# A nanobody at the surface of a BolA-like protein

The target was a BolA-like protein from an unclassified Coemansia.

Target sequence: MSSLPDDIKLKAEAEFPGCQVFLDDISGGCGAMYRVTLVWDGFEGMNRLKKHQRVNAAFKAEIAKMHAFEQKTFTKAQYEEELAKTATNPEETQ

Starting nanobody, numbered sequentially rather than by an antibody scheme: QVQLQESGGGLVQPGGSLRLSCAASGTTSSIDFMGWYRQAPGKERELVASILDDDYIIYAESVEGRFTISRDNVKNTLYLQMNSLKPEDTAMYYCRDIFRNSWGQGTQVTVSS

Predicted structure:
Amino acid sequence: MSSLPDDIKLKAEAEFPGCQVFLDDISGGCGAMYRVTLVWDGFEGMNRLKKHQRVNAAFKAEIAKMHAFEQKTFTKAQYEEELAKTATNPEETQ
Amino acid sequence: QVQLQESGGGLVQPGGSLRLSCAASGTTSSIDFMGWYRQAPGKERELVASILDDDYIIYAESVEGRFTISRDNVKNTLYLQMNSLKPEDTAMYYCRDIFRNSWGQGTQVTVSS
Repeated sequence: MSSLPDDIKLKAEAEFPGCQVFLDDISGGCGAMYRVTLVWDGFEGMNRLKKHQRVNAAFKAEIAKMHAFEQKTFTKAQYEEELAKTATNPEETQ
Repeated sequence: QVQLQESGGGLVQPGGSLRLSCAASGTTSSIDFMGWYRQAPGKERELVASILDDDYIIYAESVEGRFTISRDNVKNTLYLQMNSLKPEDTAMYYCRDIFRNSWGQGTQVTVSS
């Protein structure tokens, strides 16, 4: 049987042809909790809600097996904007 | 979550070469979305090179043709090969995991004229 990360990557290739997919295990040791990041120009023209719905539909079966699911979605242009965010996160306290 | 440790910096003459390494630990996930940044004294931190998987690599104009970004997913290590170094390349160099928004502590590169 394939693992949950393998299933997600396989579905990403099928549902988002040509995407780049990053899967991060965000569980604190409690259960299956994942963040999926997709960089795919097919998101062009979609608002945040449409992207969220599209990703949830693609991974419906896999999300049902998780305790938590997070998604981040980018076009390549949005990824390049993310690269520029380096210096302005204030850390006010410890 | 992910911890990044840079190494390979040092003092070098103009025209010399250095290879920076960034070892990633604290995660079993791949390091597919990575970048090198630098910050010279009195300047803002700037992107030097980024790699998104093996297919989408971006270099700052000032380093294109002289620097090469790469990674070894078996060792979970990101590299920056720096050739034809100039005094303007003097800076603290930082490794960043883009999507985890994690930064290393930096390694100093000094190119003395």

All structures and binding effects described here were predicted by computation, and none was measured.

## CDR1 and CDR2 at the strands and helix

The first mutant combined F33N in CDR1 with Y56W in CDR2. In the starting design, the initial incumbent, F33 lay against target Q20, V21, F22 and V39, while Y56 rested on the target's helical K76, Y79 and E80 and hydrogen-bonded to E80. Predicted binding was about the same, and the incumbent stayed. N33 touched target Y79 and formed a hydrogen bond with it. W56 extended its reach to target Q20 and V39 but lacked the bond to E80, so gains and losses may have cancelled.

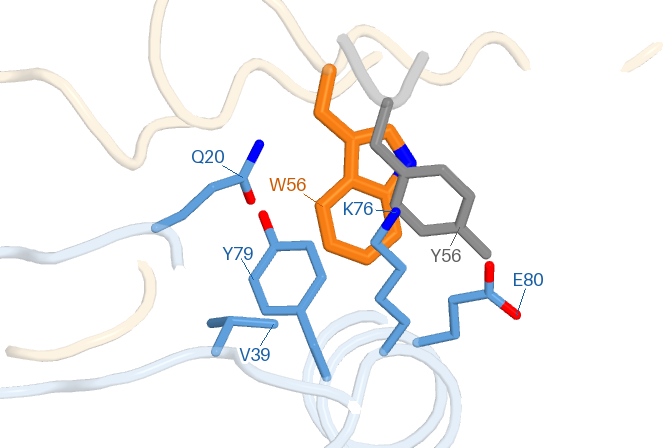
Y56W beside target Q20, V39, K76, Y79 and E80, with the old side chain in gray, the new one in orange and target residues in blue. These views use one predicted model apiece and draw its polar contacts as dashes; the text goes by what most predictions agree on, which may be fewer bonds.

Y56W was then tried alone, replacing the same tyrosine on target K76, Y79 and E80. Again predicted binding hardly changed, and the mutation was not kept. Tryptophan covered the same helical residues without the hydrogen bond, suggesting that either aromatic ring suited this surface.

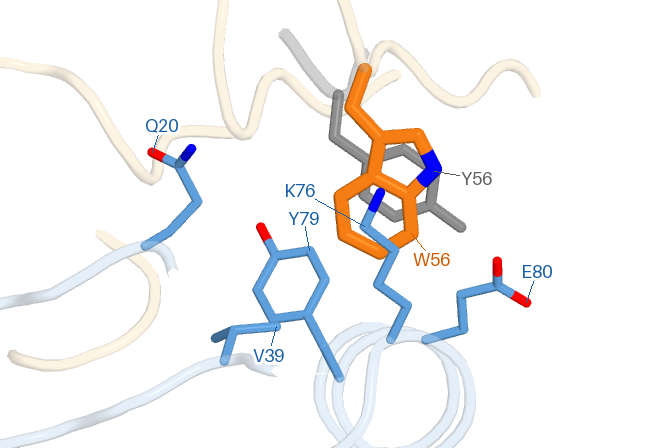
Y56W with target Q20, V39, K76, Y79 and E80.

## CDR3 and its neighbors

The next mutant paired T27H in CDR1 with R100N in CDR3. T27 had no steady target contact, whereas R100 leaned on target F22 and D24 and formed a salt bridge with D24. Predicted binding was weaker, and the mutant was dropped. It could not be placed reliably on the target. Losing the charge that complemented D24 was a plausible cause, though T27H could also have contributed.

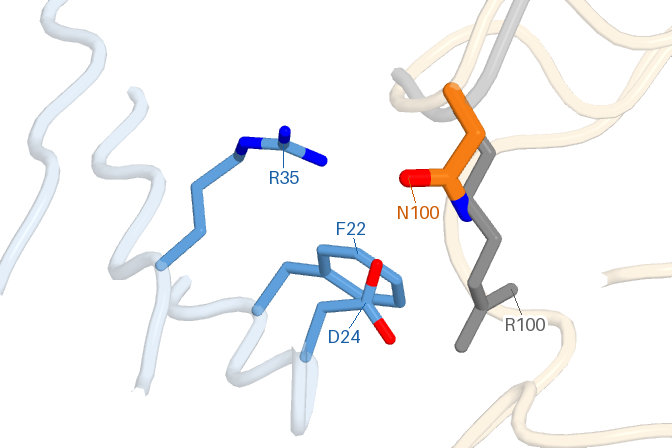
R100N laid onto the earlier design's pose, near target F22, D24 and R35.

F99M replaced a CDR3 ring that touched target F22, T37, V39, F74 and Y79. This mutant had weaker predicted binding and was set aside. Its position on the target was uncertain, but a long, flexible methionine may have fitted this site less well than a rigid ring.

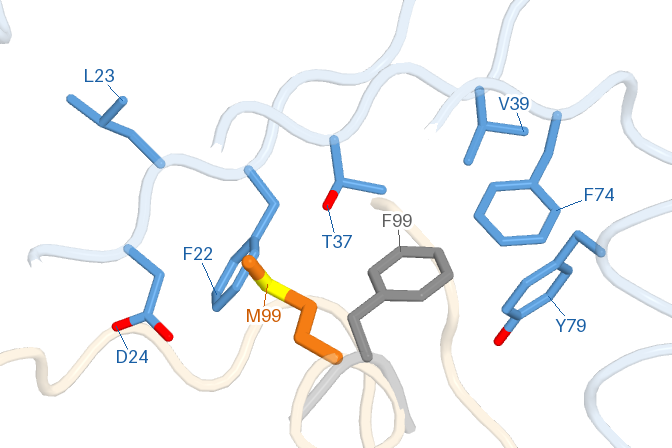
F99M laid onto the earlier design's pose, among target F22, T37, V39, F74 and Y79.

R96L and N101Y came together in CDR3. R96 had hydrogen-bonded to the backbone of target K85, and N101 had only grazed target N89. Predicted binding was much weaker, so the incumbent remained. No dependable binding arrangement emerged. Leucine's side chain could not supply the hydrogen bond, and tyrosine added bulk, but the two effects could not be separated.

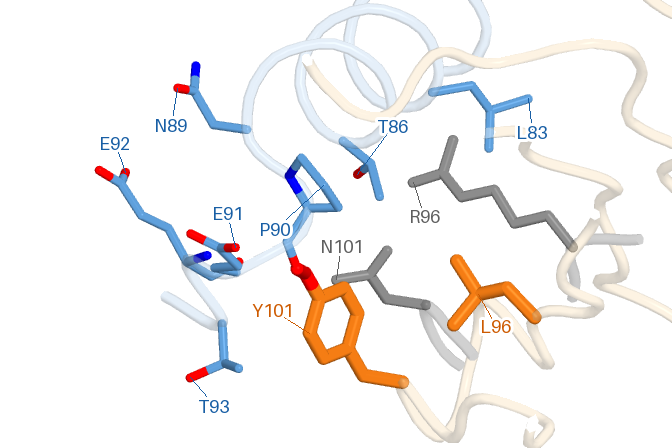
R96L and N101Y near target L83, T86 and the stretch from N89 to T93.

## Around target Y79 and L83

F33N returned, this time with D54E in CDR2. F33 covered target Q20, V21, F22 and V39, and D54 had no consistent partner. Predicted binding was stronger, and this mutant became the incumbent. N33 again touched and hydrogen-bonded to target Y79, while E54 made no steady contact. Binder S50 also gained a hydrogen bond to Y79, and binder D32 and L52 moved against target F22. Polar partners for the Y79 hydroxyl may have helped, but F33N was never tested alone and had brought no gain alongside Y56W.

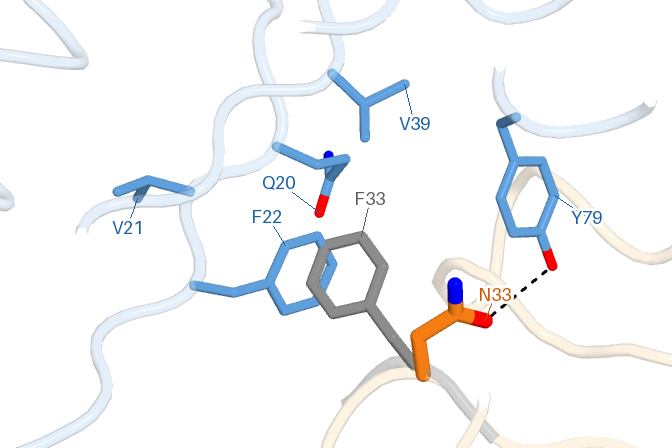
F33N with target Q20, V21, F22, V39 and Y79.

D53T and Y56D both altered CDR2. D53 rested on target Q20, while Y56 touched target K76 and Y79 and hydrogen-bonded to E80. The result was much weaker predicted binding, and both mutations were discarded. The complex could not be modelled with confidence. Aspartate at 56 removed the aromatic surface and would have put a negative charge near E80, a likely penalty, although the share of D53T was unknown.

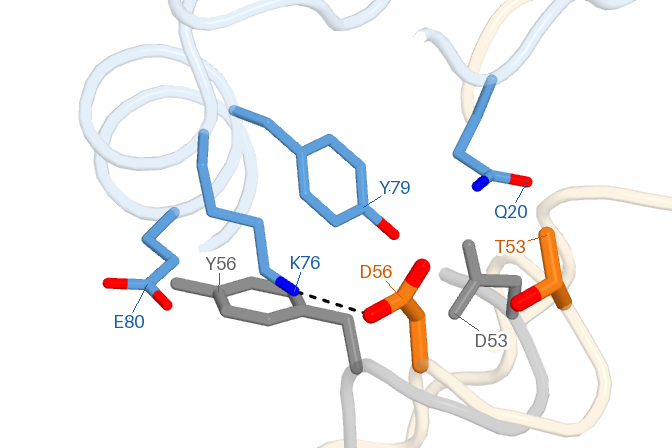
D53T and Y56D near target Q20, K76, Y79 and E80.

Y56W was next combined with I98Q in CDR3. Y56 still lay on target K76 and Y79 with its bond to E80, and I98 touched target L83. Predicted binding was stronger, and both mutations passed into the new incumbent. The nanobody shifted on the target. W56 spanned target Q20, V39, K76, Y79 and E80, now with a hydrogen bond to E80, while Q98 stayed on L83. Binder Y37 and E44, in the framework, reached target A87 and T88 respectively, and binder S50 lost its bond to Y79. Since Y56W alone had been neutral earlier, the gain may have depended on Q98 or on the changed background.

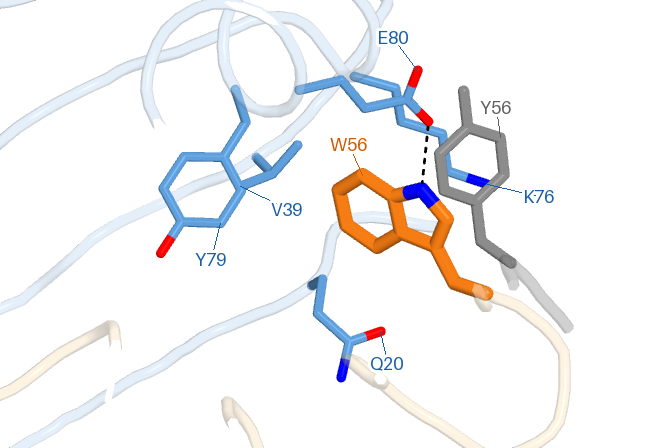
Y56W against target Q20, V39, K76, Y79 and E80.

## CDR3 at target F22 and D24

The following mutant carried R96Y and F99I. In the incumbent, R96 hydrogen-bonded to target T86, and F99 lay across target F22, L23, D24, R35 and T37. Predicted binding came out weaker, and neither mutation was kept. Y96 touched T86 without a hydrogen bond, and I99 reached only F22 and D24. Binder Q98 picked up a bond to T86, which apparently did not make up for the changes at 96 and 99.

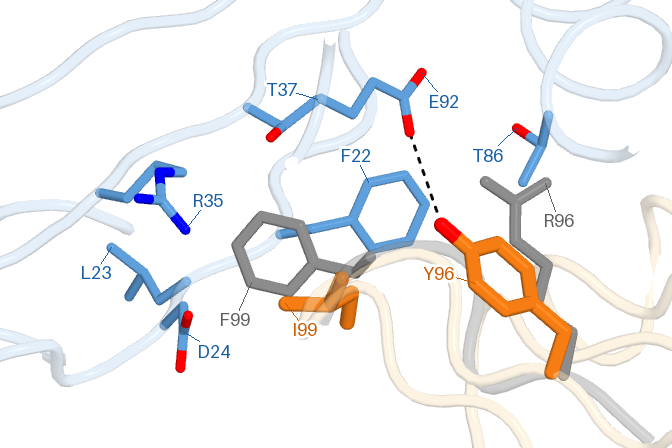
R96Y and F99I with target F22, L23, D24, R35, T37 and T86.

F99T, on its own, replaced that same ring on target F22, L23, D24, R35 and T37. Predicted binding was stronger, making this mutant the incumbent. T99 touched only F22, and binder L52 regained contact with F22 too. The gain belonged to this one mutation, although the reduced contacts did not explain it. Perhaps a compact, partly polar side chain sat more easily by the charged D24 and R35 than phenylalanine or isoleucine had.

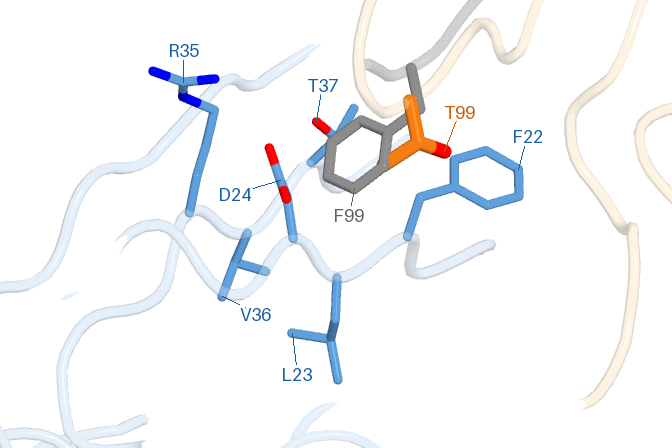
F99T beside target F22, L23, D24, R35, V36 and T37.

T99S and R100H changed adjacent residues, the threonine on target F22 and the arginine that formed the salt bridge with target D24. Predicted binding became much weaker, and the incumbent held. S99 merely brushed F22 and D24, and H100 touched D24 without a salt bridge. Serine lacks threonine's methyl group and histidine is mostly uncharged at neutral pH, so both packing and charge pairing may have suffered.

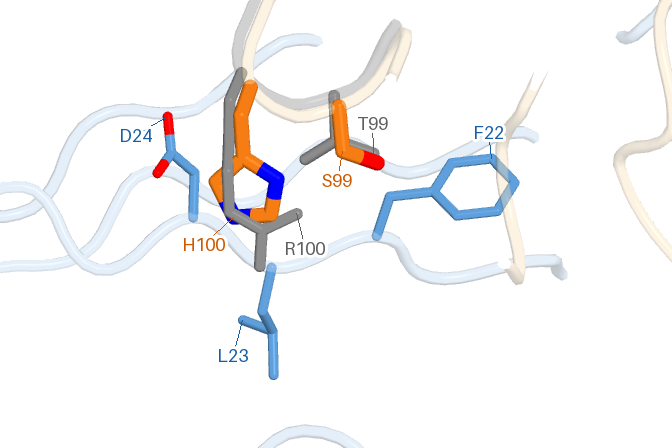
T99S and R100H with target F22, L23 and D24.

N33Q was paired with T99I. Both original residues touched target F22, and N33 also hydrogen-bonded to target Y79. The mutant was rejected with much weaker predicted binding. Yet Q33 kept the hydrogen bond and lay against F22 and Y79, while I99 touched F22 and D24. These contacts gave no clear explanation, though both side chains had grown and might have crowded the area around F22.

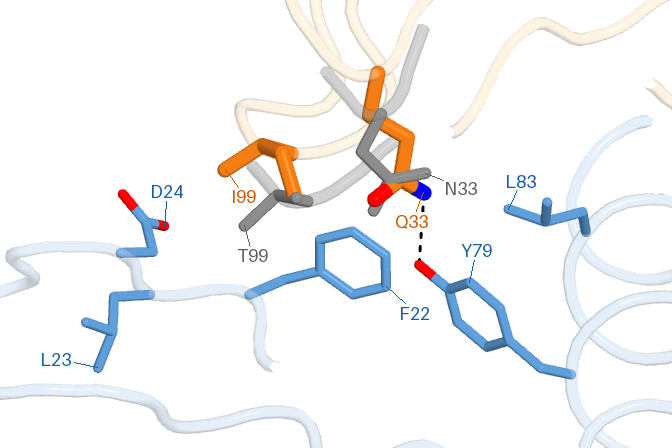
N33Q and T99I near target F22, L23, D24, Y79 and L83.

R100P alone replaced the arginine paired with target D24. Predicted binding was much weaker, and arginine was retained. P100 still touched D24 but could form no salt bridge. This agreed with the earlier asparagine and histidine mutants in suggesting a need for positive charge, although proline could also have distorted the loop by restricting its backbone.

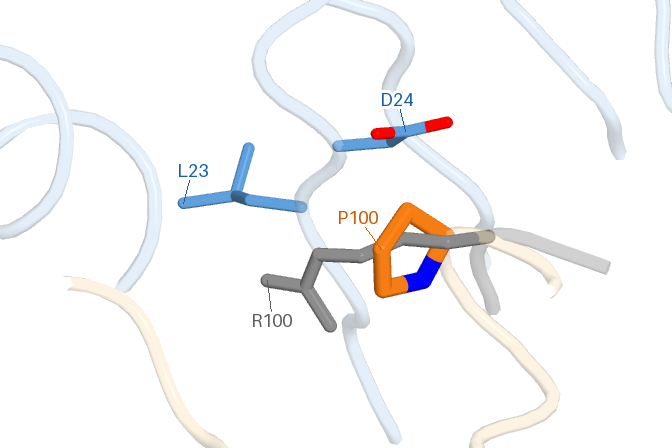
R100P next to target L23 and D24.

S50R in CDR2 came with T99N. S50 had made only glancing contact with target L83, and T99 rested on target F22. Much weaker predicted binding left the incumbent in place. The mutant found no reliable position on the target. A long, charged arginine may have been hard to fit near the hydrophobic L83, and asparagine lacked the methyl group that threonine could offer F22. Either might have been responsible.

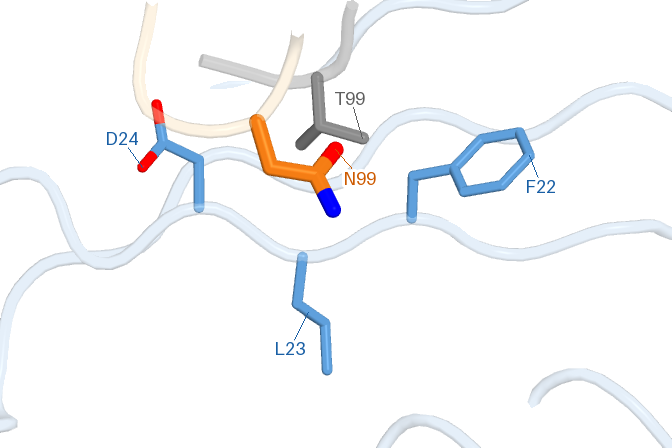
T99N with target F22, L23 and D24.

## The loops along the strand from target Q20 to D24

T28G in CDR1 was combined with D53S in CDR2. T28 had no lasting target contact, and D53 by now hydrogen-bonded to target Q20. Predicted binding was stronger, and the pair was carried forward in a new incumbent. G28 made no steady contact and S53 scarcely reached Q20, but the backbone of binder L52 gained a hydrogen bond to Q20. The smaller serine may have let CDR2 settle against the strand, though an indirect effect of glycine could not be excluded.

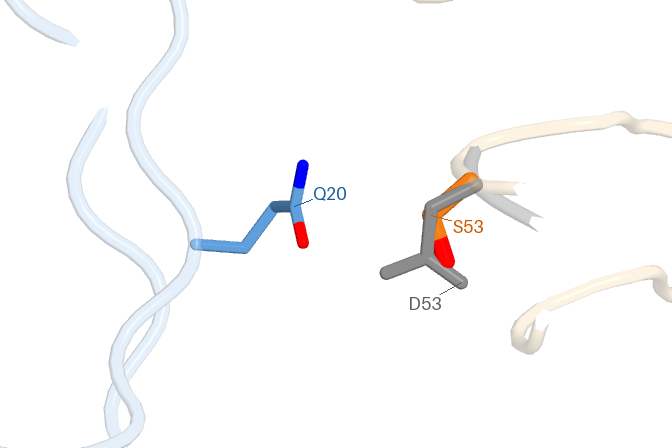
D53S beside target Q20.

The next mutant carried N33G and R100M. N33 touched target F22 and hydrogen-bonded to Y79, while R100 held both the salt bridge to target D24 and a hydrogen bond to the backbone of L23. Predicted binding was much weaker, so neither mutation was adopted. G33 hardly met F22, M100 simply rested on D24, and binder W56 lost contact with target Q20. The polar interactions at both mutated positions had vanished, which probably accounted for the decline.

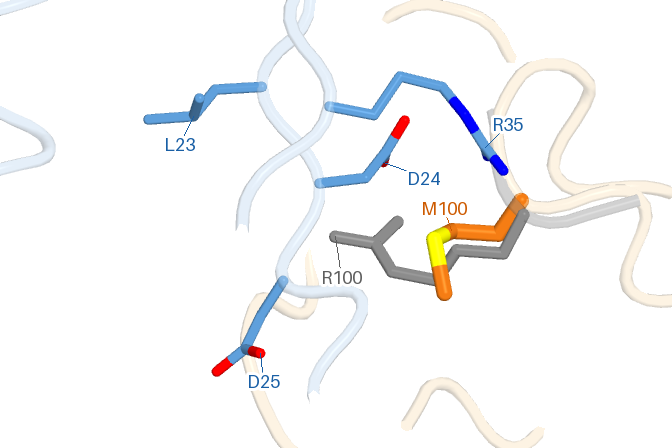
R100M near target L23, D24, D25 and R35.

S53P and N101T replaced the serine that just reached target Q20 and an asparagine lying against T93, in a target loop. Predicted binding was essentially unchanged, and the incumbent stayed. P53 touched target Q20 and F22 and made a backbone hydrogen bond to Q20, but binder L52 lost its own bond to Q20, and T101 had no steady contact. The mutant seemed to have traded some interactions for others of similar value.

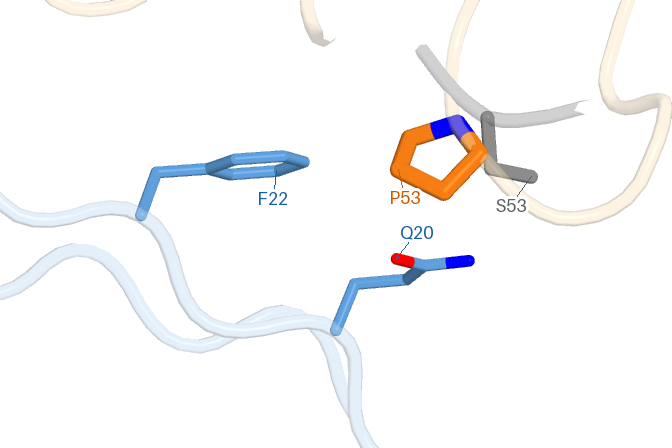
S53P with target Q20 and F22.

I58V shortened a CDR2 residue on target E80, and the accompanying Q98I restored the original isoleucine in place of the glutamine on target L83. This gave weaker predicted binding and was not kept. Both new residues retained those contacts. Elsewhere, however, binder L52 lost its bond to target Q20 and its contact with F22, and binder R100 lost the D24 salt bridge. One or both mutations may have disturbed how the loops sat on the strand.

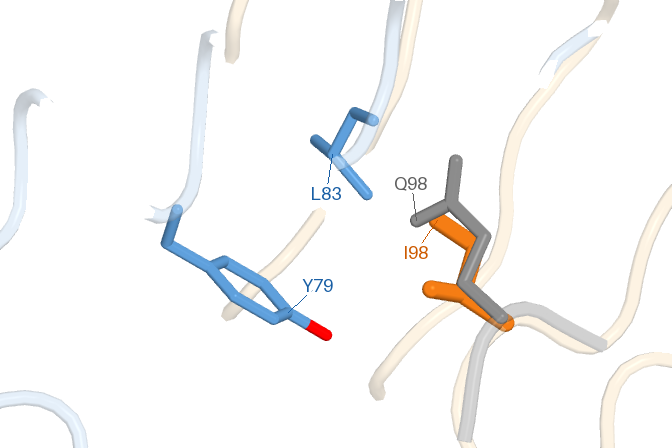
Q98I near target Y79 and L83.

D32L in CDR1 was tried with R100Y. D32 only skimmed target F22, whereas R100 was bonded to target D24 and the L23 backbone. Predicted binding was much weaker, and the incumbent was retained. L32 came no more firmly against F22, and Y100 touched D24 without either polar interaction. The lost arginine was the likelier cause, given the other replacements at 100, though this pair did not isolate it.

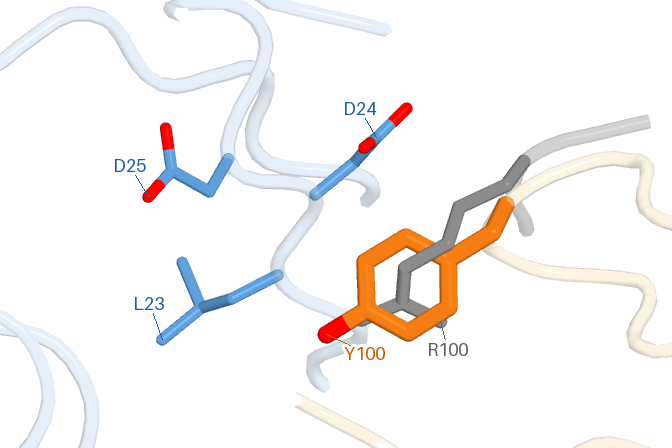
R100Y beside target L23, D24 and D25.

## What the target wanted from a binder

The best design overall was the incumbent established by T28G and D53S, which also carried F33N, D54E, Y56W, I98Q and F99T. Its interface was modelled with confidence, and its predicted binding was much stronger than that of the starting nanobody.

Final sequence: QVQLQESGGGLVQPGGSLRLSCAASGTGSSIDNMGWYRQAPGKERELVASILSEDWIIYAESVEGRFTISRDNVKNTLYLQMNSLKPEDTAMYYCRDQTRNSWGQGTQVTVSS

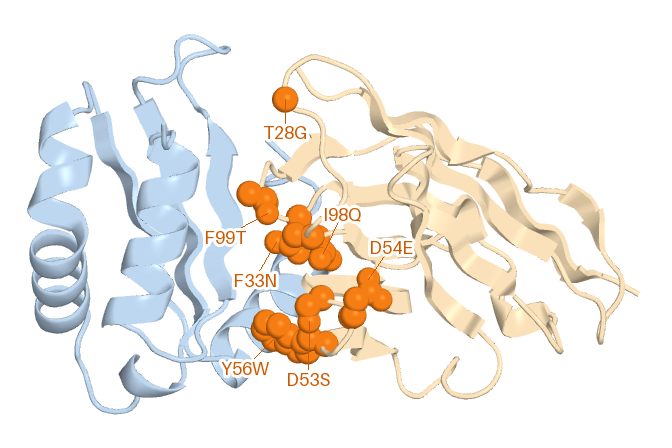
The whole final complex, with the target in pale blue, the binder in pale orange and side chains that differ from the start as orange spheres.

Along the target's strand, the predictions favored arginine at binder position 100, pairing with D24 and bonding to the L23 backbone. Every mutant that replaced it had weaker predicted binding, although only proline was tested alone. Target F22 was best served by the compact T99, the only single mutation to strengthen predicted binding, together with binder N33 and L52. Serine or proline at binder position 53 was compatible with a backbone hydrogen bond from CDR2 to target Q20.

On the helical side, the predictions favored an aromatic residue at binder position 56 over target K76, Y79 and E80, and a short amide at 33 to hydrogen-bond with Y79. The best design also had I58 on target E80, Q98 and framework Y37 at L83, and the hydrogen-bond donor R96 at T86. These preferences were less certain, because they came mostly from paired mutations or from contacts alone.

The predictions argued against removing the charge at binder position 100 or placing methionine at 99 and, more tentatively, against an acid at 56, arginine at 50, leucine or tyrosine at 96, and isoleucine, serine or asparagine at 99. Overall, they favored well-placed polar groups and a close fit around target F22 over simply adding hydrophobic bulk.